A phenylalanine on an accessible β-strand marked the centre of the site on the target, an alpha/beta hydrolase. The starting design, a 68-residue minibinder, paired one of its own strands with that strand and gathered nonpolar side chains around the aromatic ring.

Target sequence: MRETVVIVDGSEQPSTNLRDGLAQRWLILEPRLDDFTAGAEEQLAAAVGPLASGQYGLIGVSAGASVAIQHARRSPERVTALVLVAPLAIRPAGDALSGGATDLESSLGEIQCPTLVVFGQADTRVAPEAASIYRSRIPNCNIAFVYDAGHHIAAERPQALLNLVGDYLERRETFIVQNRSGAINP

Starting binder: MEILNEKEYPFLKDLDKFGVFEDGMLIIVHFKKPNSDEDTLIYLYKHGGKYYAFDSDEEAYEFIESLQ

The two are predicted to dock like this:
Amino acid sequence: MRETVVIVDGSEQPSTNLRDGLAQRWLILEPRLDDFTAGAEEQLAAAVGPLASGQYGLIGVSAGASVAIQHARRSPERVTALVLVAPLAIRPAGDALSGGATDLESSLGEIQCPTLVVFGQADTRVAPEAASIYRSRIPNCNIAFVYDAGHHIAAERPQALLNLVGDYLERRETFIVQNRSGAINP
Amino acid sequence: MEILNEKEYPFLKDLDKFGVFEDGMLIIVHFKKPNSDEDTLIYLYKHGGKYYAFDSDEEAYEFIESLQ
Repeated sequence: MRETVVIVDGSEQPSTNLRDGLAQRWLILEPRLDDFTAGAEEQLAAAVGPLASGQYGLIGVSAGASVAIQHARRSPERVTALVLVAPLAIRPAGDALSGGATDLESSLGEIQCPTLVVFGQADTRVAPEAASIYRSRIPNCNIAFVYDAGHHIAAERPQALLNLVGDYLERRETFIVQNRSGAINP
Repeated sequence: MEILNEKEYPFLKDLDKFGVFEDGMLIIVHFKKPNSDEDTLIYLYKHGGKYYAFDSDEEAYEFIESLQ
């Protein structure tokens, strides 16, 4: 029985490469949302609510990352792992936050699940300091960089992204958090 | 485990600039090796001024635990 992965892709030019690759190992749910503002989390919650017995991995891409962060924070018992791909949720390039994500930076510490944040090394839409903020505030956070990729990682380096995300979603329970106490029981 | 040289792997300087590569942090880097078309994924850990590269997170965490 395949586990479910929910994808919230807020890219202006979405790619199907990640979804199609993951669909070979997971059941993919990609709910239709009206927008990717902070209010969109209620729509996401309603779409995944019928999965009452289920948990799922959650992927937020670009503008969809703000919705994914809010959902992971509000429904920690549902989200087994969080993956943020080229996230625009905090510190987008320039001086202003993306619409609807006004307090996300201060709430990152409430995320309880293992989290992977993936950046394209050449991405000019995300401020450089965003990576260190995710790492320092999310308790169980791994940062990944994909070189030779800008903002649209799934289109630019599709196999690299699929391998990173797929491996993370499969092995998340074996990752060791940076500040975890030392006992590991397989 | 391999210890990386900044002159051979310039991306190490980029990572230091972003503040995500402090001692005690394990990060993942996917890059193309110099003088090759081969894609490489490594788990990278900075400790004691050195950059340690591992093929898997298990190897990396075993090393990190050995430092406790």

All structures and binding outcomes described here were predicted by computation rather than measured.

In the starting complex, binder Ile28 and His30 formed backbone hydrogen bonds with target Ile143, Phe145 and Tyr147. Binder Leu15, Phe18 and Val20 surrounded Phe145, the central phenylalanine, while Phe11, Val29 and Phe31 lay against Tyr147. Throughout, residues numbered above 100 belong to the target and the rest to the binder. Each candidate was compared with its parent, the best design up to that point.

## Candidate 1: Glu22 and Asp57

In silico, changing glutamate 22 to aspartate and aspartate 57 to alanine left affinity about the same. Loop position 22 had no lasting contact with the target in either form. In the second helix, Asp57 had formed a salt bridge with target Arg171, whereas alanine rested against Phe175. The salt bridge was perhaps dispensable, or offset by the new nonpolar contact. The parent was retained.

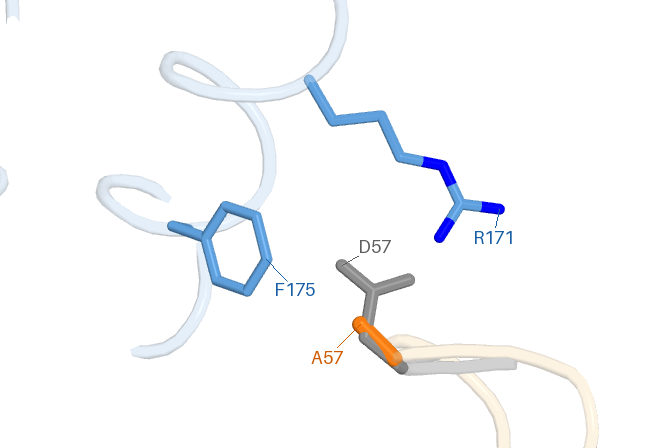
Aspartate 57 to alanine near target Arg171 and Phe175, with the old side chain in gray, the new one in orange and target residues in blue. Throughout, dashed lines are the polar contacts of just the one model drawn; the text goes by what most predictions agree on, which may be fewer bonds.

## Candidate 2: Gly24 and Tyr61

The form carrying glycine 24 to alanine and tyrosine 61 to lysine was predicted to perform on a par with the parent. Ala24 grazed target Arg180 and Ile184, while Lys61 gave up the tyrosine's faint contacts with Asn142 and Ile176. Although the binder shifted on the target, the edited residues had only traded marginal contacts. Neither edit was kept.

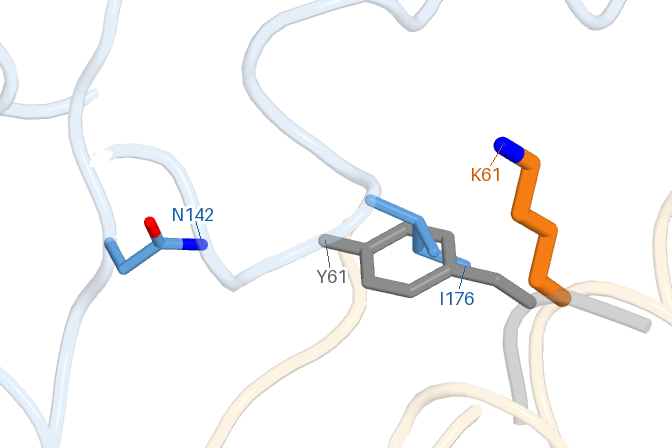
Tyrosine 61 to lysine, with target Asn142 and Ile176.

## Candidate 3: Met25 and Asp57

Editing methionine 25 to tyrosine and aspartate 57 to glutamate strengthened predicted binding. Tyr25, on the pairing strand, lay against target Arg135 as methionine had, and an aromatic ring can suit the flat, charged end of an arginine. The longer acid at position 57 moved its salt bridge from Arg171 to Arg172, and binder His30 gained contact with Val146. Neither edit could be credited alone, and both passed into the new parent.

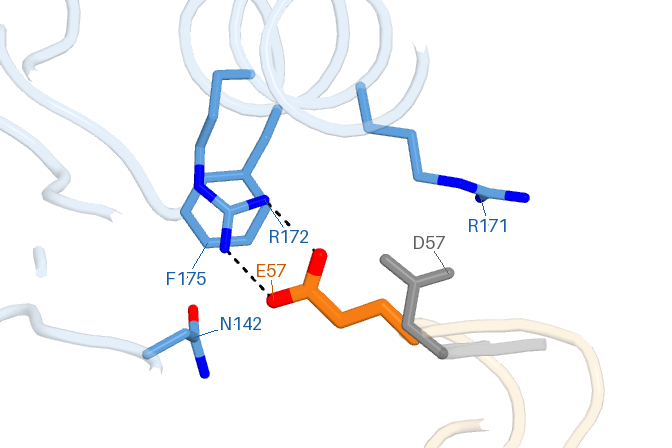
Aspartate 57 to glutamate, with target Asn142, Arg171, Arg172 and Phe175.

## Candidate 4: Tyr25

With tyrosine 25 to glutamate installed, the candidate was modelled as an equivalent binder. Glutamate stayed against target Arg135 and added a salt bridge to it, while binder Glu57 and Glu58 picked up interactions with Arg171. Charge pairing seemed to serve about as well as an aromatic face, possibly because an exposed ion pair must compete with water. Tyrosine remained in the parent.

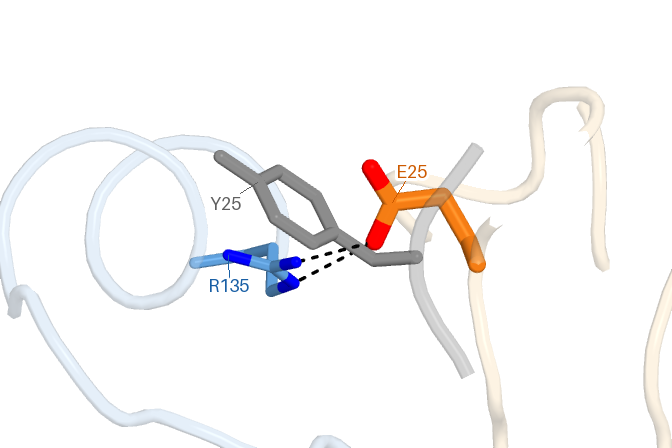
Tyrosine 25 to glutamate, with target Arg135.

## Candidate 5: Val20 and Ile28

With valine 20 to alanine and isoleucine 28 to glutamine, the binder was predicted to hold the target far less tightly, and it could no longer be placed reliably. In the parent, Val20 had touched target Ala131 and Phe145, and Ile28 had covered Ala144 while its backbone paired with Ile143 and Phe145. Alanine offered less nonpolar surface, and glutamine put a polar amide where a strand-favoring hydrophobic residue had been. Either edit or both could have been responsible, and both were discarded.

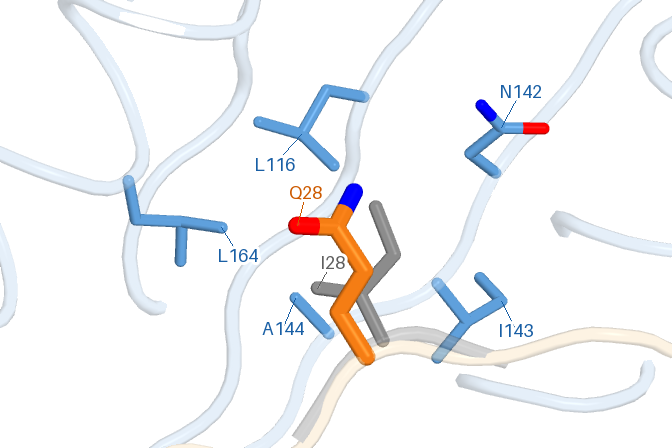
Isoleucine 28 to glutamine, with target Leu116, Asn142, Ile143, Ala144 and Leu164.

## Candidate 6: Leu41

The edit was leucine 41 to tyrosine, and the computed effect was a looser hold. Leucine, on the binder's third strand, had rested against target Leu164. Tyrosine kept that contact and reached Asp167, with which it formed a hydrogen bond. The added contacts did not explain the loss, though a rigid ring may have fitted less comfortably than an aliphatic chain. Leucine stayed.

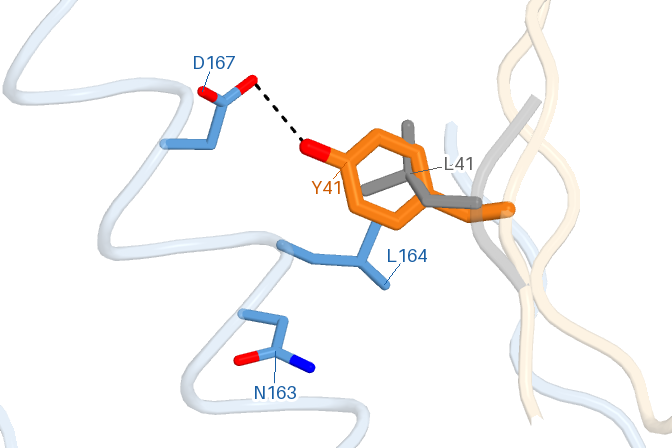
Leucine 41 to tyrosine, with target Asn163, Leu164 and Asp167.

## Candidate 7: Asp14

In silico, aspartate 14 to valine lowered affinity sharply and left the binding arrangement uncertain. Asp14 had only brushed target Tyr147, too little to account for so large an effect. It sat in the first helix, however, and β-branched valine is a poor helix former, so the edit may have disturbed the segment that presented Phe11 and Leu15. The parent stood.

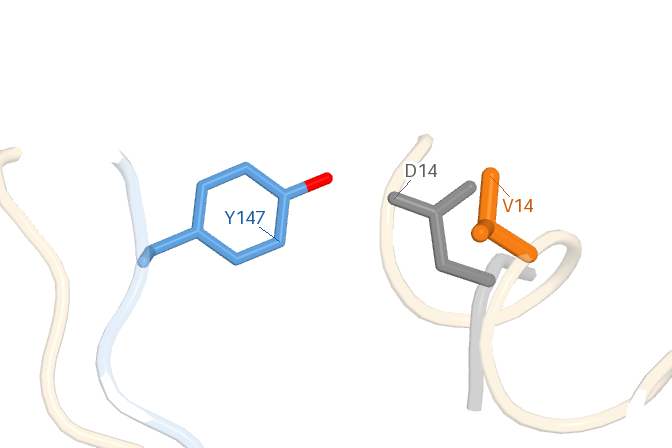
Aspartate 14 to valine, with target Tyr147.

## Candidate 8: Asp39

Against the target, the aspartate 39 to glutamine form was predicted to perform worse than the parent. This loop residue's salt bridge with target Arg157 became a hydrogen bond from a neutral amide, and binder His30 lost its contact with Val146. The result suggested that the negative charge itself was useful here. Aspartate was kept.

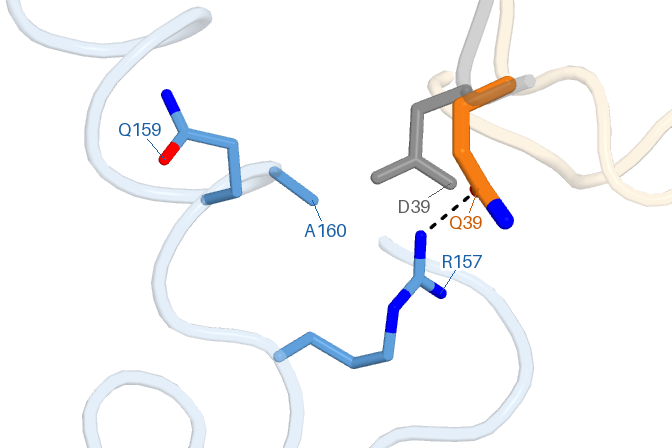
Aspartate 39 to glutamine, with target Arg157, Gln159 and Ala160.

## Candidate 9: Ile27

Shortening isoleucine 27 to valine strengthened modelled binding. Both residues met target Phe145 from the pairing strand, and elsewhere binder Phe11 lost a backbone hydrogen bond to Tyr147, so the contacts offered no clear reason for the gain. Valine preserved the β-branching that suits a strand and, being a carbon smaller, may have settled more easily beside the ring. This candidate became the parent.

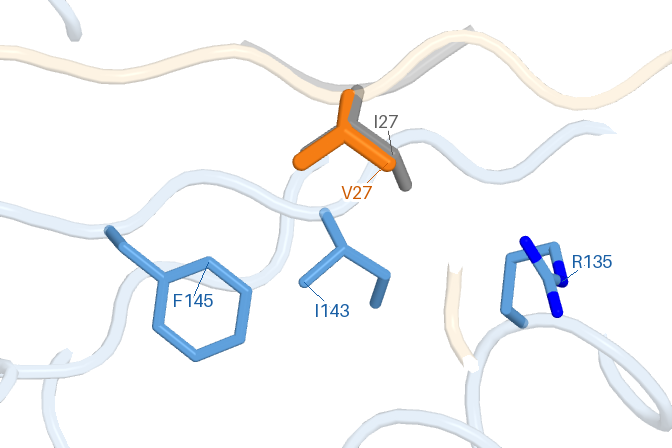
Isoleucine 27 to valine, with target Arg135, Ile143 and Phe145.

## Candidate 10: Phe11

With phenylalanine 11 to methionine in place, the candidate was expected to be an inferior binder. Methionine still reached target Tyr147 from the first helix, but binder Ile28 lost touch with Leu164. A flexible chain probably matched the tyrosine less well than another aromatic ring did. The edit was dropped.

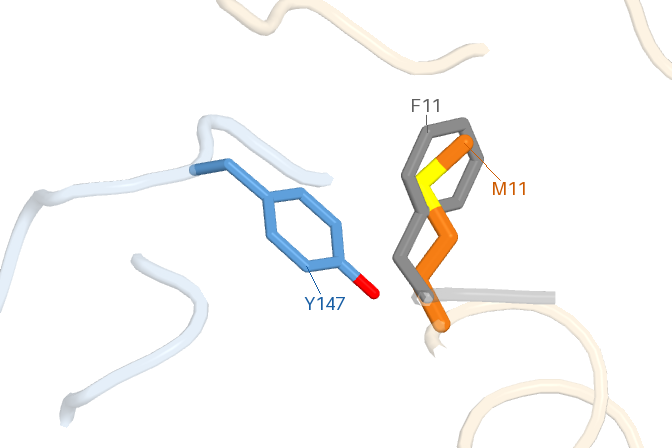
Phenylalanine 11 to methionine, with target Tyr147.

## Candidate 11: Leu41 and Tyr61

With leucine 41 to methionine and tyrosine 61 to leucine, the binder appeared in the prediction to bind about as tightly as before. Met41 kept the contact with target Leu164 and extended to Asp167, which also gained a hydrogen bond from binder Tyr43. Leu61 lost the tyrosine's contact with Ile184. The edits may have been individually neutral or may have cancelled, and neither was carried forward.

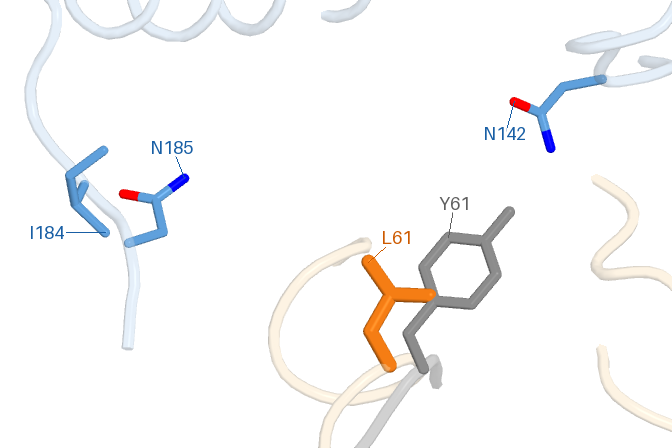
Tyrosine 61 to leucine, with target Asn142, Ile184 and Asn185.

## Candidate 12: Phe11

Here the edit was phenylalanine 11 to glutamate, and the predicted hold was far looser. Glutamate remained against target Tyr147 and even restored the backbone hydrogen bond, while binder Ile28 again lost Leu164. Together with the methionine result, this suggested that the position preferred an aromatic ring, accepted a flexible nonpolar chain at a cost, and tolerated a carboxylate poorly. Phenylalanine stayed.

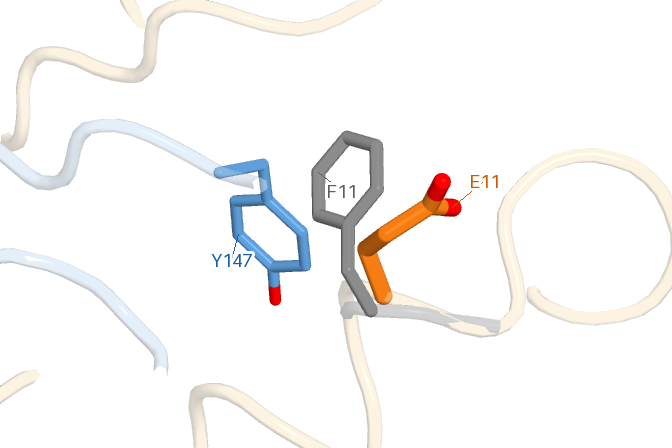
Phenylalanine 11 to glutamate, with target Tyr147.

## Candidate 13: Phe11 and His30

In silico, phenylalanine 11 to methionine combined with histidine 30 to lysine lowered affinity greatly, and no dependable complex emerged. His30 had paired through its backbone with target Phe145 and Tyr147, its side chain lying against Val146 and Ala160. Because Met11 alone had done less harm, lysine probably added to the damage, perhaps by bringing a positive charge onto a nonpolar patch near Arg157. Both edits were rejected.

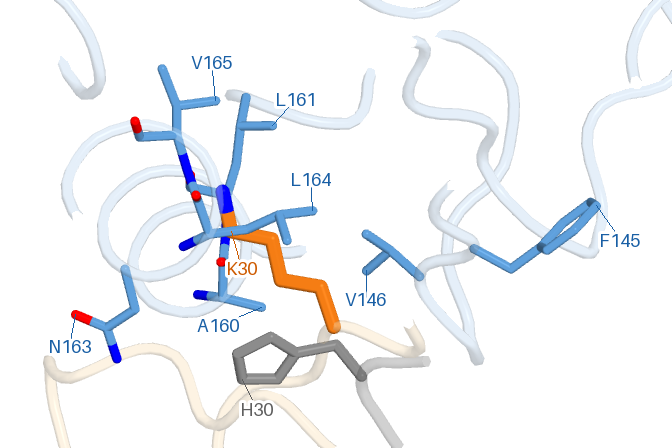
Histidine 30 to lysine, overlaid on the parent's pose, with target residues including Phe145, Val146, Ala160 and Leu164.

## Candidate 14: Phe18

The phenylalanine 18 to proline form was predicted to perform better than the parent. Phe18 had leaned on target Pro128 and Phe145, whereas proline only skimmed Glu129. Its neighbours adjusted, however: binder Gly19 gained a backbone hydrogen bond with Ser132, Val20 exchanged Ala131 for Pro128, and Asp14 formed a hydrogen bond to Tyr147. Proline restricts the backbone and may have favored a loop shape worth more than the lost aromatic contacts. The candidate became the parent.

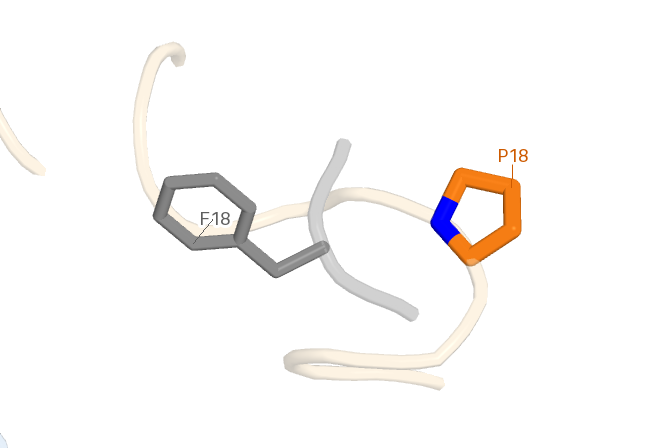
Phenylalanine 18 to proline, with the earlier binder overlaid on the new pose and no target residue near enough to be drawn.

## Candidate 15: Leu15 and Tyr61

Editing leucine 15 to methionine and tyrosine 61 to glutamate weakened computed binding. Leu15, in the first helix, had met target Phe145, and methionine spread further to Gln121 and Tyr147. Glu61 lost a slight contact with Asn142. Elsewhere, binder Glu22 gained a salt bridge with Arg135 and Asp14 settled against Tyr147, but Val29 lost its contact with that ring. Methionine may have crowded the tyrosine's surroundings, although the two edits were not separated. Neither was kept.

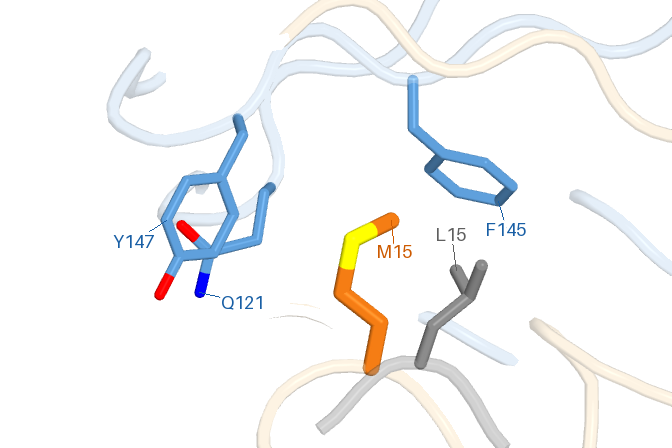
Leucine 15 to methionine, with target Gln121, Phe145 and Tyr147.

## Candidate 16: Ile3 and Ile42

With isoleucine 3 to glutamate and isoleucine 42 to valine installed, the candidate was modelled as a far inferior binder. These positions, on the first and third strands, made no persistent contact with the target before or after, so the interface gave no explanation. Losing hydrophobic bulk and adding a charge may have undermined the binder's own fold. The parent was retained.

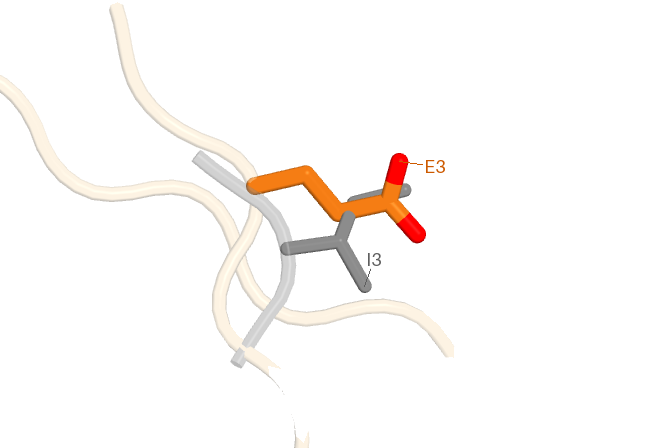
Isoleucine 3 to glutamate, with no target residue near enough to be drawn.

## Candidate 17: His30 and Leu41

With histidine 30 to valine and leucine 41 to methionine, the binder was predicted to bind more tightly. Val30 preserved the backbone pairing and the contact with target Val146, but gave up Ala160 and a hydrogen bond to Arg157. Met41 sat against Leu164, which leucine had only grazed in this parent. Binder Asp39 gained contact with Ala160, while Phe31 left Tyr147 and Lys32 came near the like charge of Arg157.

Valine's preference for strands and methionine's reach may have outweighed those costs. Met41 had brought no net gain in candidate 11, but the different parent and companion edit prevented crediting valine alone. Both edits were kept.

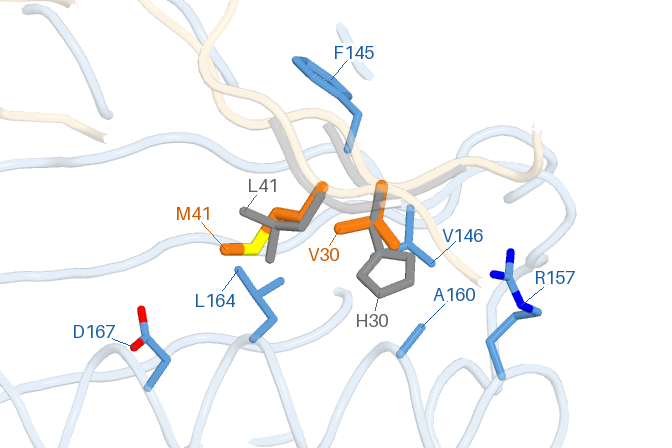
Histidine 30 to valine and leucine 41 to methionine, with target Phe145, Val146, Arg157, Ala160, Leu164 and Asp167.

## The final design

Candidate 17 was the best design overall, with a confidently modelled interface and far better predicted binding than the start. It carried phenylalanine 18 to proline, methionine 25 to tyrosine, isoleucine 27 to valine, histidine 30 to valine, leucine 41 to methionine and aspartate 57 to glutamate.

Final binder: MEILNEKEYPFLKDLDKPGVFEDGYLVIVVFKKPNSDEDTMIYLYKHGGKYYAFDSEEEAYEFIESLQ

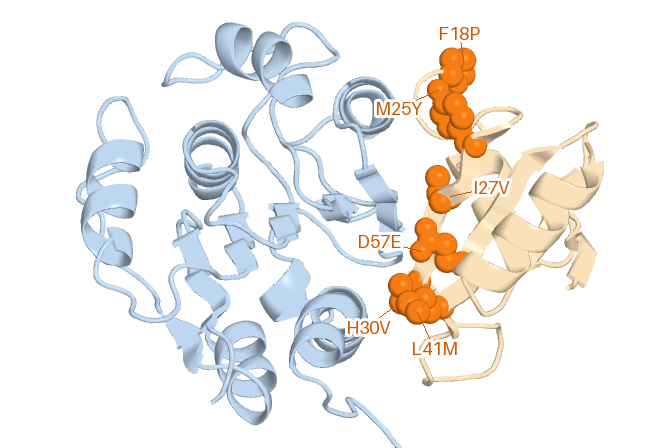
The final complex, with the target in pale blue, the binder in pale orange and side chains that differ from the start as orange spheres.

The predictions favored a binder that paired its backbone at positions 28 and 30 with target Ile143, Phe145 and Tyr147, using nonpolar, β-branched residues from 27 to 30. Around that strand they favored aromatic Phe11 against Tyr147, compact aliphatic residues at 15, 20 and 27 against Phe145, and methionine or leucine at 41 against Leu164. Proline at 18 suited the loop that met Ser132, and an acid at 39 suited Arg157. Position 25 accepted either tyrosine or glutamate beside Arg135, while position 57 seemed to need no fixed partner and ended hydrogen-bonded to Asn142.

The predictions disfavored methionine or glutamate at 11, valine at 14, a neutral amide at 39 and tyrosine at 41. On the less certain evidence of paired edits, they also argued against lysine at 30, methionine at 15, shrinking Val20 while making Ile28 polar, and eroding the binder's hydrophobic residues away from the interface. Extra contacts alone were a poor guide, and the favored design combined a paired strand with closely fitted nonpolar side chains around the target's Phe145 and Tyr147.